# Antibody loops against a cyanobacterial SET domain-containing protein

A phenylalanine on one of the target's strands lies where the antibody's heavy and light chains meet, next to a patch of arginines and glutamates. The target is a SET domain-containing protein from Cyanophyceae, possibly just one domain of it, and the binder is an antibody Fv. Every structure and every verdict on binding here comes from computation, not measurement.

Target: MALHQSSSTMAALPTATTPISSSIAQEPNQDNLQMTCTGSILVNDLDFTVFFTREAGFSRIELRRRSSGQRIAETFLSYDRNNSKGQAIWRGSVNDMADVTLVHLSNRPARVGDQVSVGYDGQWGRGTCR

Starting design: VH: QVQLQESGPGLVKPSETLSLTCTVSGFSLKASLIHWVRQAPGKGLEWLGVILIFGRTYYNTPFTSRLTISVDTSKNQFSLKLSSVTAADTAVYYCARTLTAVIYHWGQGTLVTVSS VL: EIVLTQSPDFQSVTPKEKVTITCRASQSVNNFLHWYQQKPDQSPKLLIKHTSTLQSGIPSRFSGSGSGTDFTLTINSLEAEDAATYYCQQSKGFRFTFGQGTKLEIK

Predicted starting complex, target first:
Amino acid sequence: MALHQSSSTMAALPTATTPISSSIAQEPNQDNLQMTCTGSILVNDLDFTVFFTREAGFSRIELRRRSSGQRIAETFLSYDRNNSKGQAIWRGSVNDMADVTLVHLSNRPARVGDQVSVGYDGQWGRGTCR
Amino acid sequence: QVQLQESGPGLVKPSETLSLTCTVSGFSLKASLIHWVRQAPGKGLEWLGVILIFGRTYYNTPFTSRLTISVDTSKNQFSLKLSSVTAADTAVYYCARTLTAVIYHWGQGTLVTVSS
Amino acid sequence: EIVLTQSPDFQSVTPKEKVTITCRASQSVNNFLHWYQQKPDQSPKLLIKHTSTLQSGIPSRFSGSGSGTDFTLTINSLEAEDAATYYCQQSKGFRFTFGQGTKLEIK
């Protein structure tokens, strides 16, 4: 966390240079990880898709009506803070009417298989990243 | 090393269709959005529209009747077509990539002049 | 349609002075307000993202502040290479808008 003062810790960690770190660079796809996290907020008849990249984090969400498949909203998310469990919280607004919140249900860097919790209009649903 | 490169004819006659291509490399297209932005000589930046990798688009309202943005993922190419051009469409045209709400990477721009 | 209005349109500035540029949005953009620098014949370059986060590689004399509808870009001690045009940009949603630009020149 060399940039505690200048940027969000969970958004992009843009490093100007990357000298050989102590960690092994055997997983180049970790630097380029891209995944989607999908799930439902059943009470609201909603499905969601969240887009993740290593560079940008959980930066975008699409909401669809579960019953019809109709896309009803899309928005960007931005990192807000970590909660007391070390889980990252990301937030956005849909059409100025309601907040969307994402909680990354892990205290480690995101990876395939992780779960997220997505809140909209007071209701929550769980999604899985693949 | 993200790269975006605009290409197309530098001169277009009035009433014709301006057609540009943005060729991209160095990043995955799956989560990327590609925007087109233009800048008339001596003027400010004007956002034209955006396309997501699966073809969904959002256009700036004044351009909705004339603008088409498309993608060919097999060629890593994005296209802009602006119909019925006039001298007011003379500008440098940029393509730009976002993964977030922020534009990190811009193409170098290509000047298109609309003139008889 | 979210309109961004910058002030001033143009400013001639002495090196080492503090410069402020404002951007006002016609409706709240939360923290989705970003600042770019553009030098003649170059593409824009990101300076500040999400209101106040300095982009990697940008000198610490640049800072951003504000919230909602009122935002400010500050250059605390102007250097000669800071002569450029500065744009704010909002990305609340996928339809972006830019401010009209603020040109800074060296006296």
């Amino acid at each position: 966390m060399a940039l505690h003062q200048s940027s969000s810790t969970m958004a992009a960690l843009p490093t100007a240079t990357t000298p050989i770190s102590s960690s092994i660079a055997q997983e180049p796809n970790q630097d380029n990880l891209q995944m989607t996290c999908t799930g439902s907020i059943l009470v609201n008849d909603l499905d969601f898709t969240v887009f993740f990249t290593r560079e940008a984090g959980f930066s975008r969400i699409e909401l669809r009506r579960r019953s019809s498949g109709q896309r009803i909203a899309e928005t960007f998310l931005s990192y807000d803070r970590n909660n007391s469990k070390g889980q990252a919280i990301w937030r956005g607004s849909v059409n100025d009417m309601a907040d969307v919140t994402l909680v990354h249900l892990s205290n480690r860097p995101a990876r395939v298989g992780d779960q997220v919790s997505v809140g909209y209009d007071g209701q929550w649903g769980r999604g899985t990243c693949r | 090393q993200v790269q975006l490169q605009e290409s197309g004819p530098g001169l277009v006659k009035p009433s014709e269709t301006l057609s540009l291509t943005c060729t991209v490399s160095g990043f995955s297209l799956k989560a990327s959005l590609i925007h087109w932005v233009r800048q008339a000589p001596g003027k400010g930046l004007e956002w034209l529209g955006v396309i997501l990798i699966f073809g969904r688009t959002y256009y700036n309202t004044p351009f909705t009747s004339r603008l088409t943005i498309s993608v060919d993922t097999s060629k890593n190419q994005f296209s802009l077509k602006l119909s019925s051009v006039t001298a007011a469409d003379t500008a440098v045209y940029y393509c730009a990539r976002t993964l977030t709400a922020v534009i990190y990477h811009w193409g170098q721009g290509t000047l298109v002049t609309v003139s008889s | 349609e979210i309109v961004l209005t910058q002030s001033p349109d143009f400013q001639s500035v002495t090196p080492k002075e503090k410069v402020t540029i404002t951007c006002r949005a016609s409706q709240s953009v939360n923290n989705f307000l970003h600042w770019y620098q553009q030098k003649p014949d170059q593409s824009p370059k990101l300076l500040i993202k999400h209101t106040s986060t300095l982009q990697s590689g940008i000198p610490s004399r640049f800072s951003g502040s504000g919230s909602g509808t009122d935002f400010t870009l500050t250059i605390n001690s102007l250097e000669a290479e800071d002569a450029a045009t500065y744009y704010c940009q909002q990305s609340k949603g996928f339809r972006f808008t830019f401010g009209q630009g603020t040109k800074l020149e060296i006296k």

Numbering runs sequentially along each chain and follows no antibody scheme. Binder residues are marked heavy or light. Each substitution is made on the template, the best design so far, and is compared with it.

## Heavy CDR-H1 and the loops around target F76

Trial 1, heavy S28->T in CDR-H1, leaves predicted binding essentially unchanged. Threonine keeps serine's hydrogen bond to target Q34 and also rests against that residue. The extra contact brings no clear gain, so serine stays.

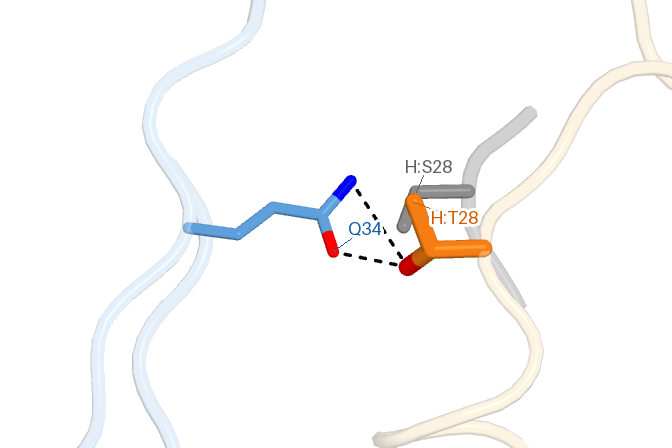
Heavy S28->T beside target Q34, with the old side chain in gray, the new one in orange and target residues in blue. Dashes in these pictures mark polar contacts in a single prediction; a bond that most other predictions lack is treated as absent in the text.

In trial 2, heavy A101->L in CDR-H3 ranks far worse. Alanine sits against target F76, the phenylalanine between the chains, whereas the leucine variant cannot be placed reliably on the target. The space beside the ring probably fits a methyl group and little more.

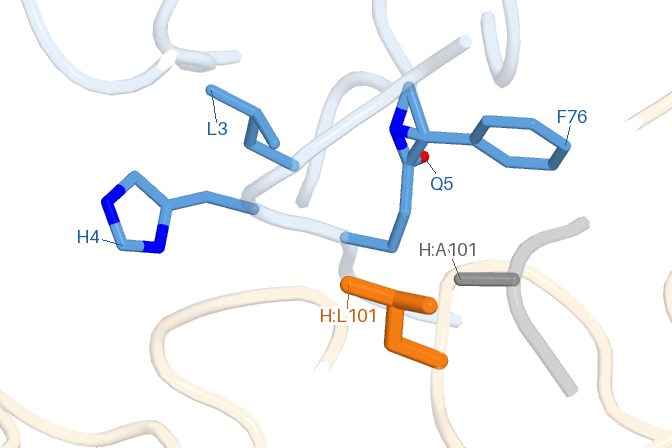
Heavy A101->L with target L3, H4, Q5 and F76.

Trial 3 makes light H50->Y in CDR-L2 and ranks about level with the template. Histidine only grazes target S78, while the larger tyrosine lies against it and the binder shifts position. Fuller contact here yields no net advantage, and histidine is retained.

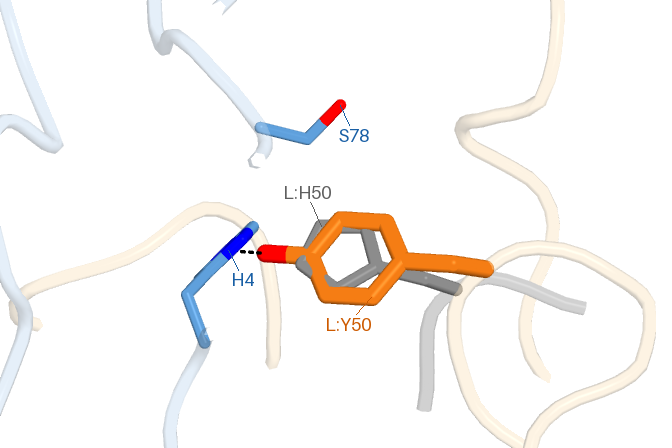
Light H50->Y with target H4 and S78.

Heavy L33->V in CDR-H1, trial 4, gives a much poorer predicted binder. Leucine leans on target R60, but with valine no dependable arrangement of the complex emerges. Arginine has a nonpolar stem as well as a charged tip, and the shorter valine may fail to reach it.

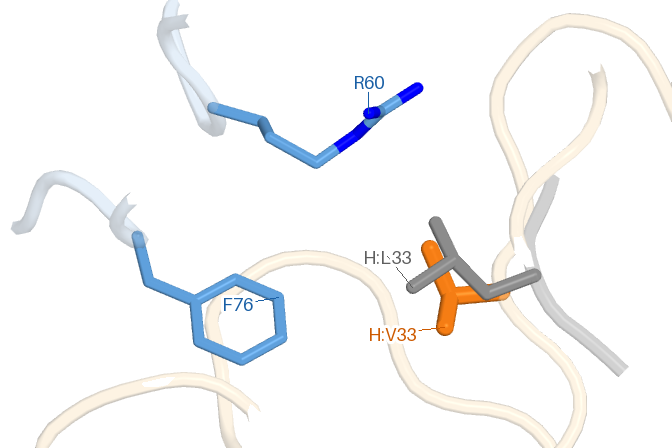
Heavy L33->V near target R60 and F76.

Trial 5, heavy A101->V, underperforms badly in silico. Alanine's contact with target F76 gives way to an uncertain binding mode. Since valine is smaller than leucine and still suffers, the size limit here appears strict. The starting design remains the template.

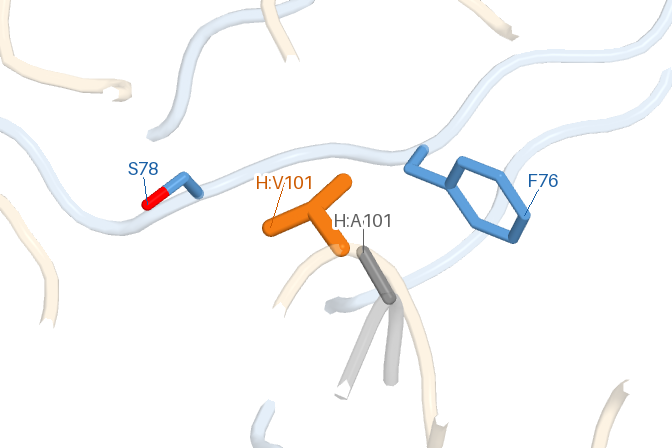
Heavy A101->V beside target F76 and S78.

## Heavy CDR-H2 and the CDR3 loops

With heavy F54->D in CDR-H2, trial 6, predicted binding is improved. The phenylalanine has no consistent partner on the target, and the aspartate just brushes target R71. So faint a contact explains little, though trading an unused hydrophobic ring for a negative charge near an arginine is plausibly helpful. Heavy D54 enters the template.

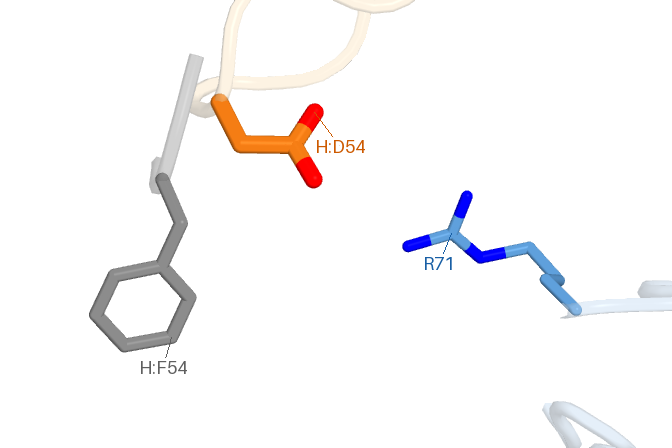
Heavy F54->D next to target R71.

Trial 7, light F96->L in CDR-L3, is predicted to destabilize the complex severely. The original ring lies against target F76, and the leucine variant has no trustworthy placement. Leucine is also hydrophobic, which suggests that the ring's reach or flat shape is what matters.

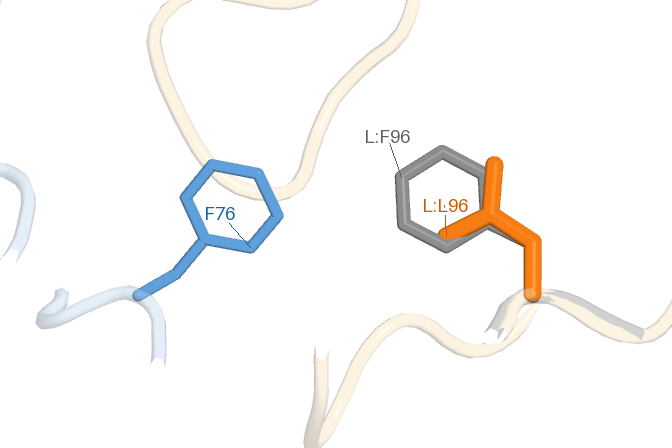
Light F96->L at target F76, with the variant laid onto the earlier design's pose.

In trial 8, heavy T100->G in CDR-H3 ranks far better and becomes the template. Threonine presses against target A56 and S59, whereas glycine hydrogen bonds to S59 through the backbone. Removing the side chain may let the loop settle more comfortably.

Contacts change elsewhere too. Heavy Y104 meets target A56, and heavy D54 forms a salt bridge with target R71 while nearing the like-charged E62. Hydrogen bonds from heavy L99 to target S59 and from light N30 to target S93 disappear, as does the contact of light F32 with target G92. The gain may therefore reflect a broader adjustment of the interface.

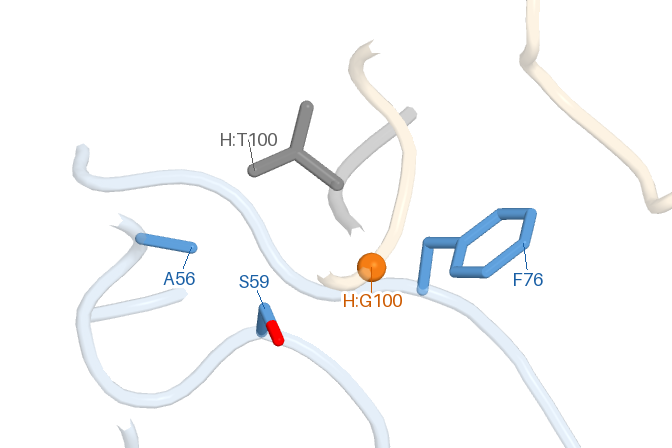
Heavy T100->G with target A56, S59 and F76.

Predicted binding is sharply reduced in trial 9, light F94->V in CDR-L3. Phenylalanine spans target R60, E74 and F76, linking the charged patch to the target's ring. Valine manages only a glancing touch on F76, and is apparently too small to cover this surface.

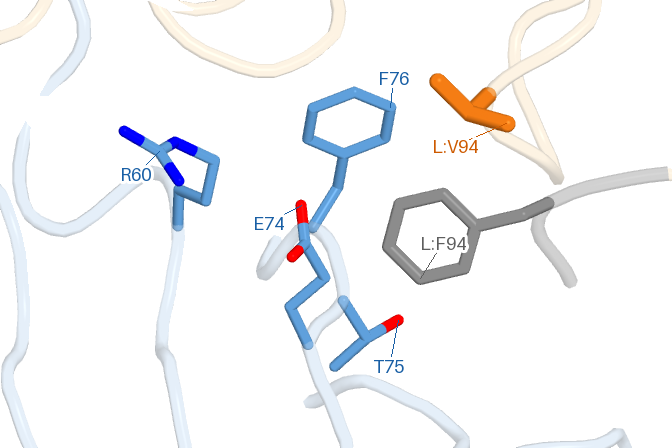
Light F94->V with target R60, E74, T75 and F76.

Trial 10, heavy G100->F, is a far poorer predicted binder. The backbone hydrogen bond to target S59 is replaced by no well-defined interface at all. With glycine also ahead of threonine, the likely reading is that this position has little room for a side chain, or needs glycine's backbone freedom.

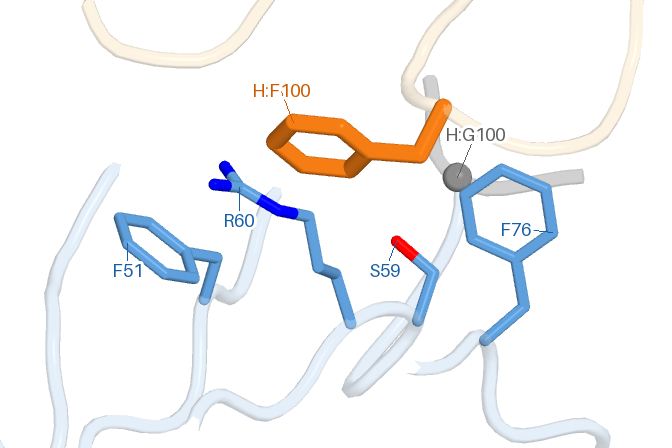
Heavy G100->F among target F51, S59, R60 and F76.

Light F94->P, trial 11, ranks far worse than the template. The ring that covers target R60, E74 and F76 is gone, and the modelled complex becomes unreliable. Proline offers much less surface and also constrains the backbone, so either effect could contribute.

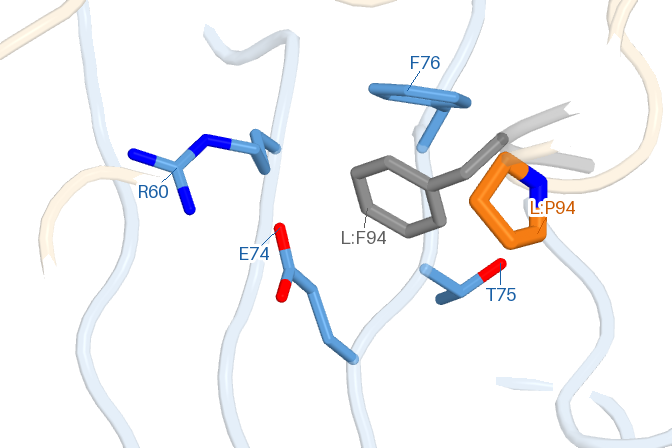
Light F94->P with target R60, E74, T75 and F76.

## The charged patch around target E74

Trial 12 introduces heavy L52->E in CDR-H2, with no appreciable change in predicted binding. Leucine skims target R60 and E74. Glutamate forms salt bridges with target R60 and R71 but also lies near E62 and E74, and heavy S28 loses its hydrogen bond to target Q34. Attraction and repulsion seem to cancel on this mixed surface, and the template keeps leucine.

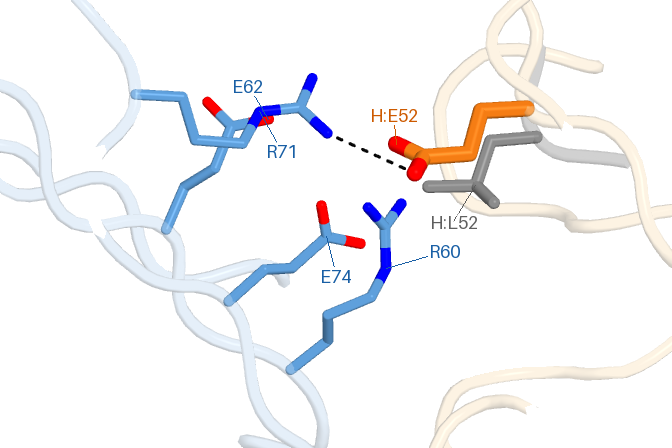
Heavy L52->E among target R60, E62, R71 and E74.

Heavy R56->T in CDR-H2 underperforms in silico in trial 13. Arginine forms salt bridges with target E62 and E74 and lies along R71, despite the positive charges of R71 and nearby R60. Threonine offers only a hydrogen bond to target R71. Elsewhere, light Q55 gains a hydrogen bond to target E55, while heavy S28 and L33 let go of target Q34 and F76, respectively. The lost salt bridges probably outweigh any relief from repulsion.

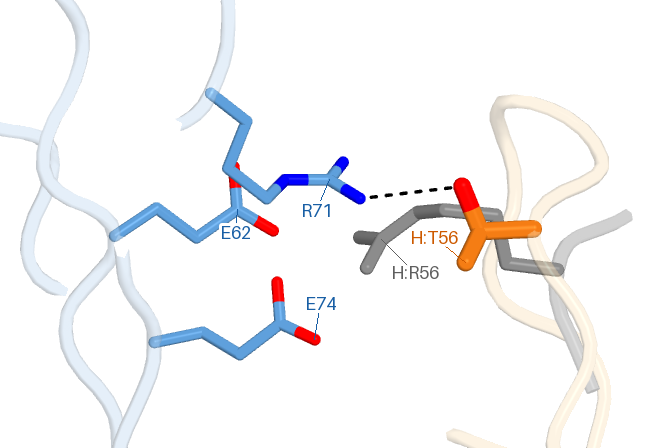
Heavy R56->T with target E62, R71 and E74.

In trial 14, light F94->T is predicted to destabilize the complex greatly. Of the ring's contacts with target R60, E74 and F76, only a marginal touch on E74 remains. The binder shifts, and heavy L33 parts from target F76, suggesting that the ring also helps hold other loops in position.

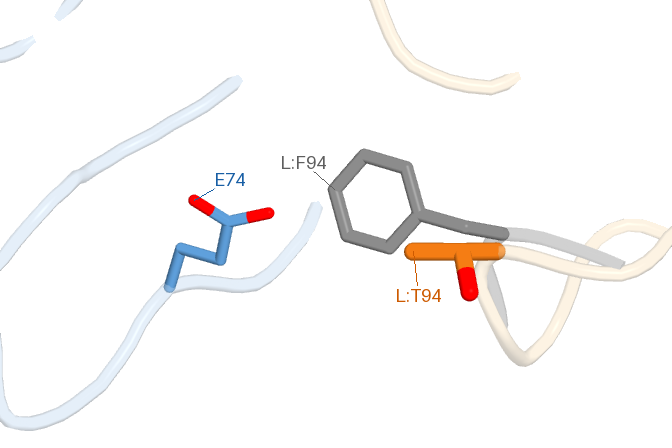
Light F94->T near target E74, with the old binder laid onto the new pose.

Trial 15, light F94->R, ranks much worse. Arginine is long and could in principle pair with target E74, but it would also approach R60, and no convincing placement results. Together with valine, proline and threonine, it points to a need for a broad, uncharged ring.

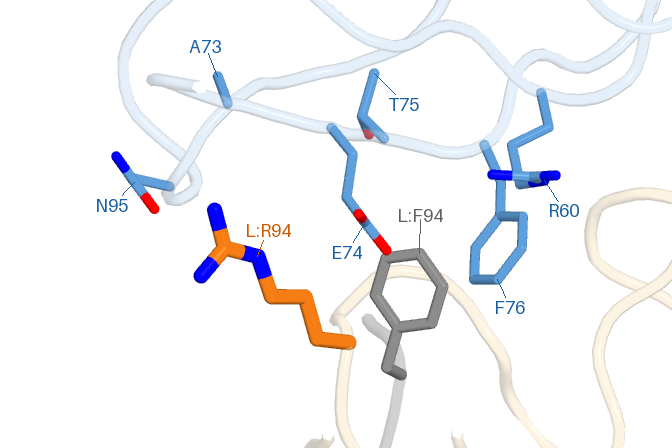
Light F94->R with target residues including R60, E74, F76 and N95.

## The CDR1 loops of both chains

Predicted binding holds about steady in trial 16, light N31->D in CDR-L1. The two side chains are similar in shape, and each hydrogen bonds to target S78. The added charge appears to offer nothing further, so asparagine stays.

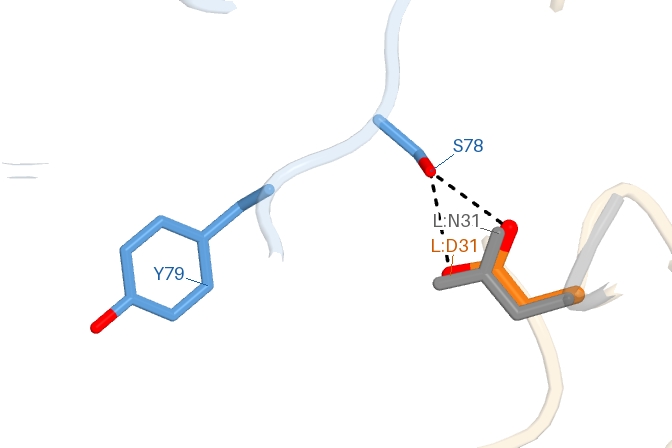
Light N31->D beside target S78 and Y79.

Trial 17, heavy A31->M in CDR-H1, outperforms the template in silico and is kept. Alanine scarcely reaches target Q34 and T53, while methionine stretches across Q34, M35, F51 and T53. Light N31 also gains a hydrogen bond to the backbone of target Y79, and heavy D54 no longer sits near target E62, although heavy G100 loses its bond to target S59. The likeliest source of the gain is the long, flexible side chain covering a partly hydrophobic strand surface.

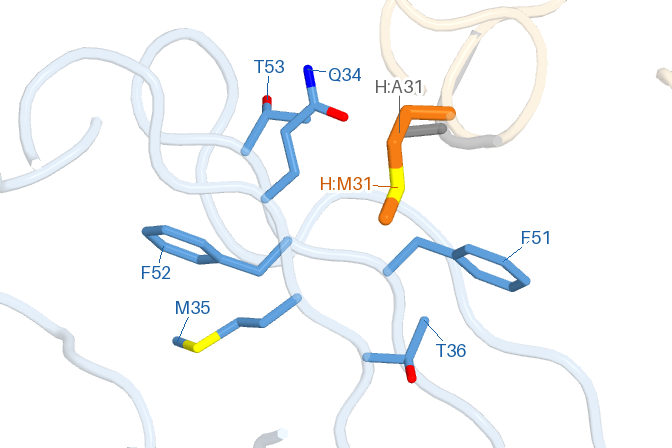
Heavy A31->M with target residues including Q34, M35, F51 and T53.

## The whole interface

The best design overall carries heavy A31->M, F54->D and T100->G, with the light chain unaltered. It ranks far better than the start, and its interface is predicted with confidence.

Final design: VH: QVQLQESGPGLVKPSETLSLTCTVSGFSLKMSLIHWVRQAPGKGLEWLGVILIDGRTYYNTPFTSRLTISVDTSKNQFSLKLSSVTAADTAVYYCARTLGAVIYHWGQGTLVTVSS VL: EIVLTQSPDFQSVTPKEKVTITCRASQSVNNFLHWYQQKPDQSPKLLIKHTSTLQSGIPSRFSGSGSGTDFTLTINSLEAEDAATYYCQQSKGFRFTFGQGTKLEIK

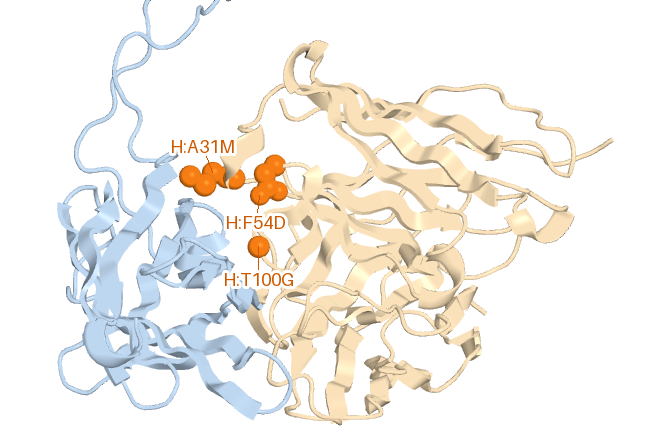
The final complex, with the target in pale blue, the binder in pale orange and the side chains that differ from the start as orange spheres.

The predictions favor a close fit around target F76, with aromatic rings at light F94 and F96, a small side chain at heavy A101, and the reach of heavy L33 toward target R60. At the charged patch, they favor heavy R56 paired with target E62 and E74, and aspartate over phenylalanine at heavy 54, near target R71. Glycine is preferred at heavy 100, and a long nonpolar side chain at heavy 31 suits the surface around target M35 and F51.

The substitutions tried at heavy 28 and 52 and at light 31 and 50 make little difference, even where they add contacts. The changes to avoid, according to the predictions, are adding bulk at heavy 100 or 101, shortening heavy L33, removing the charge of heavy R56, and giving up either CDR-L3 ring at light 94 or 96.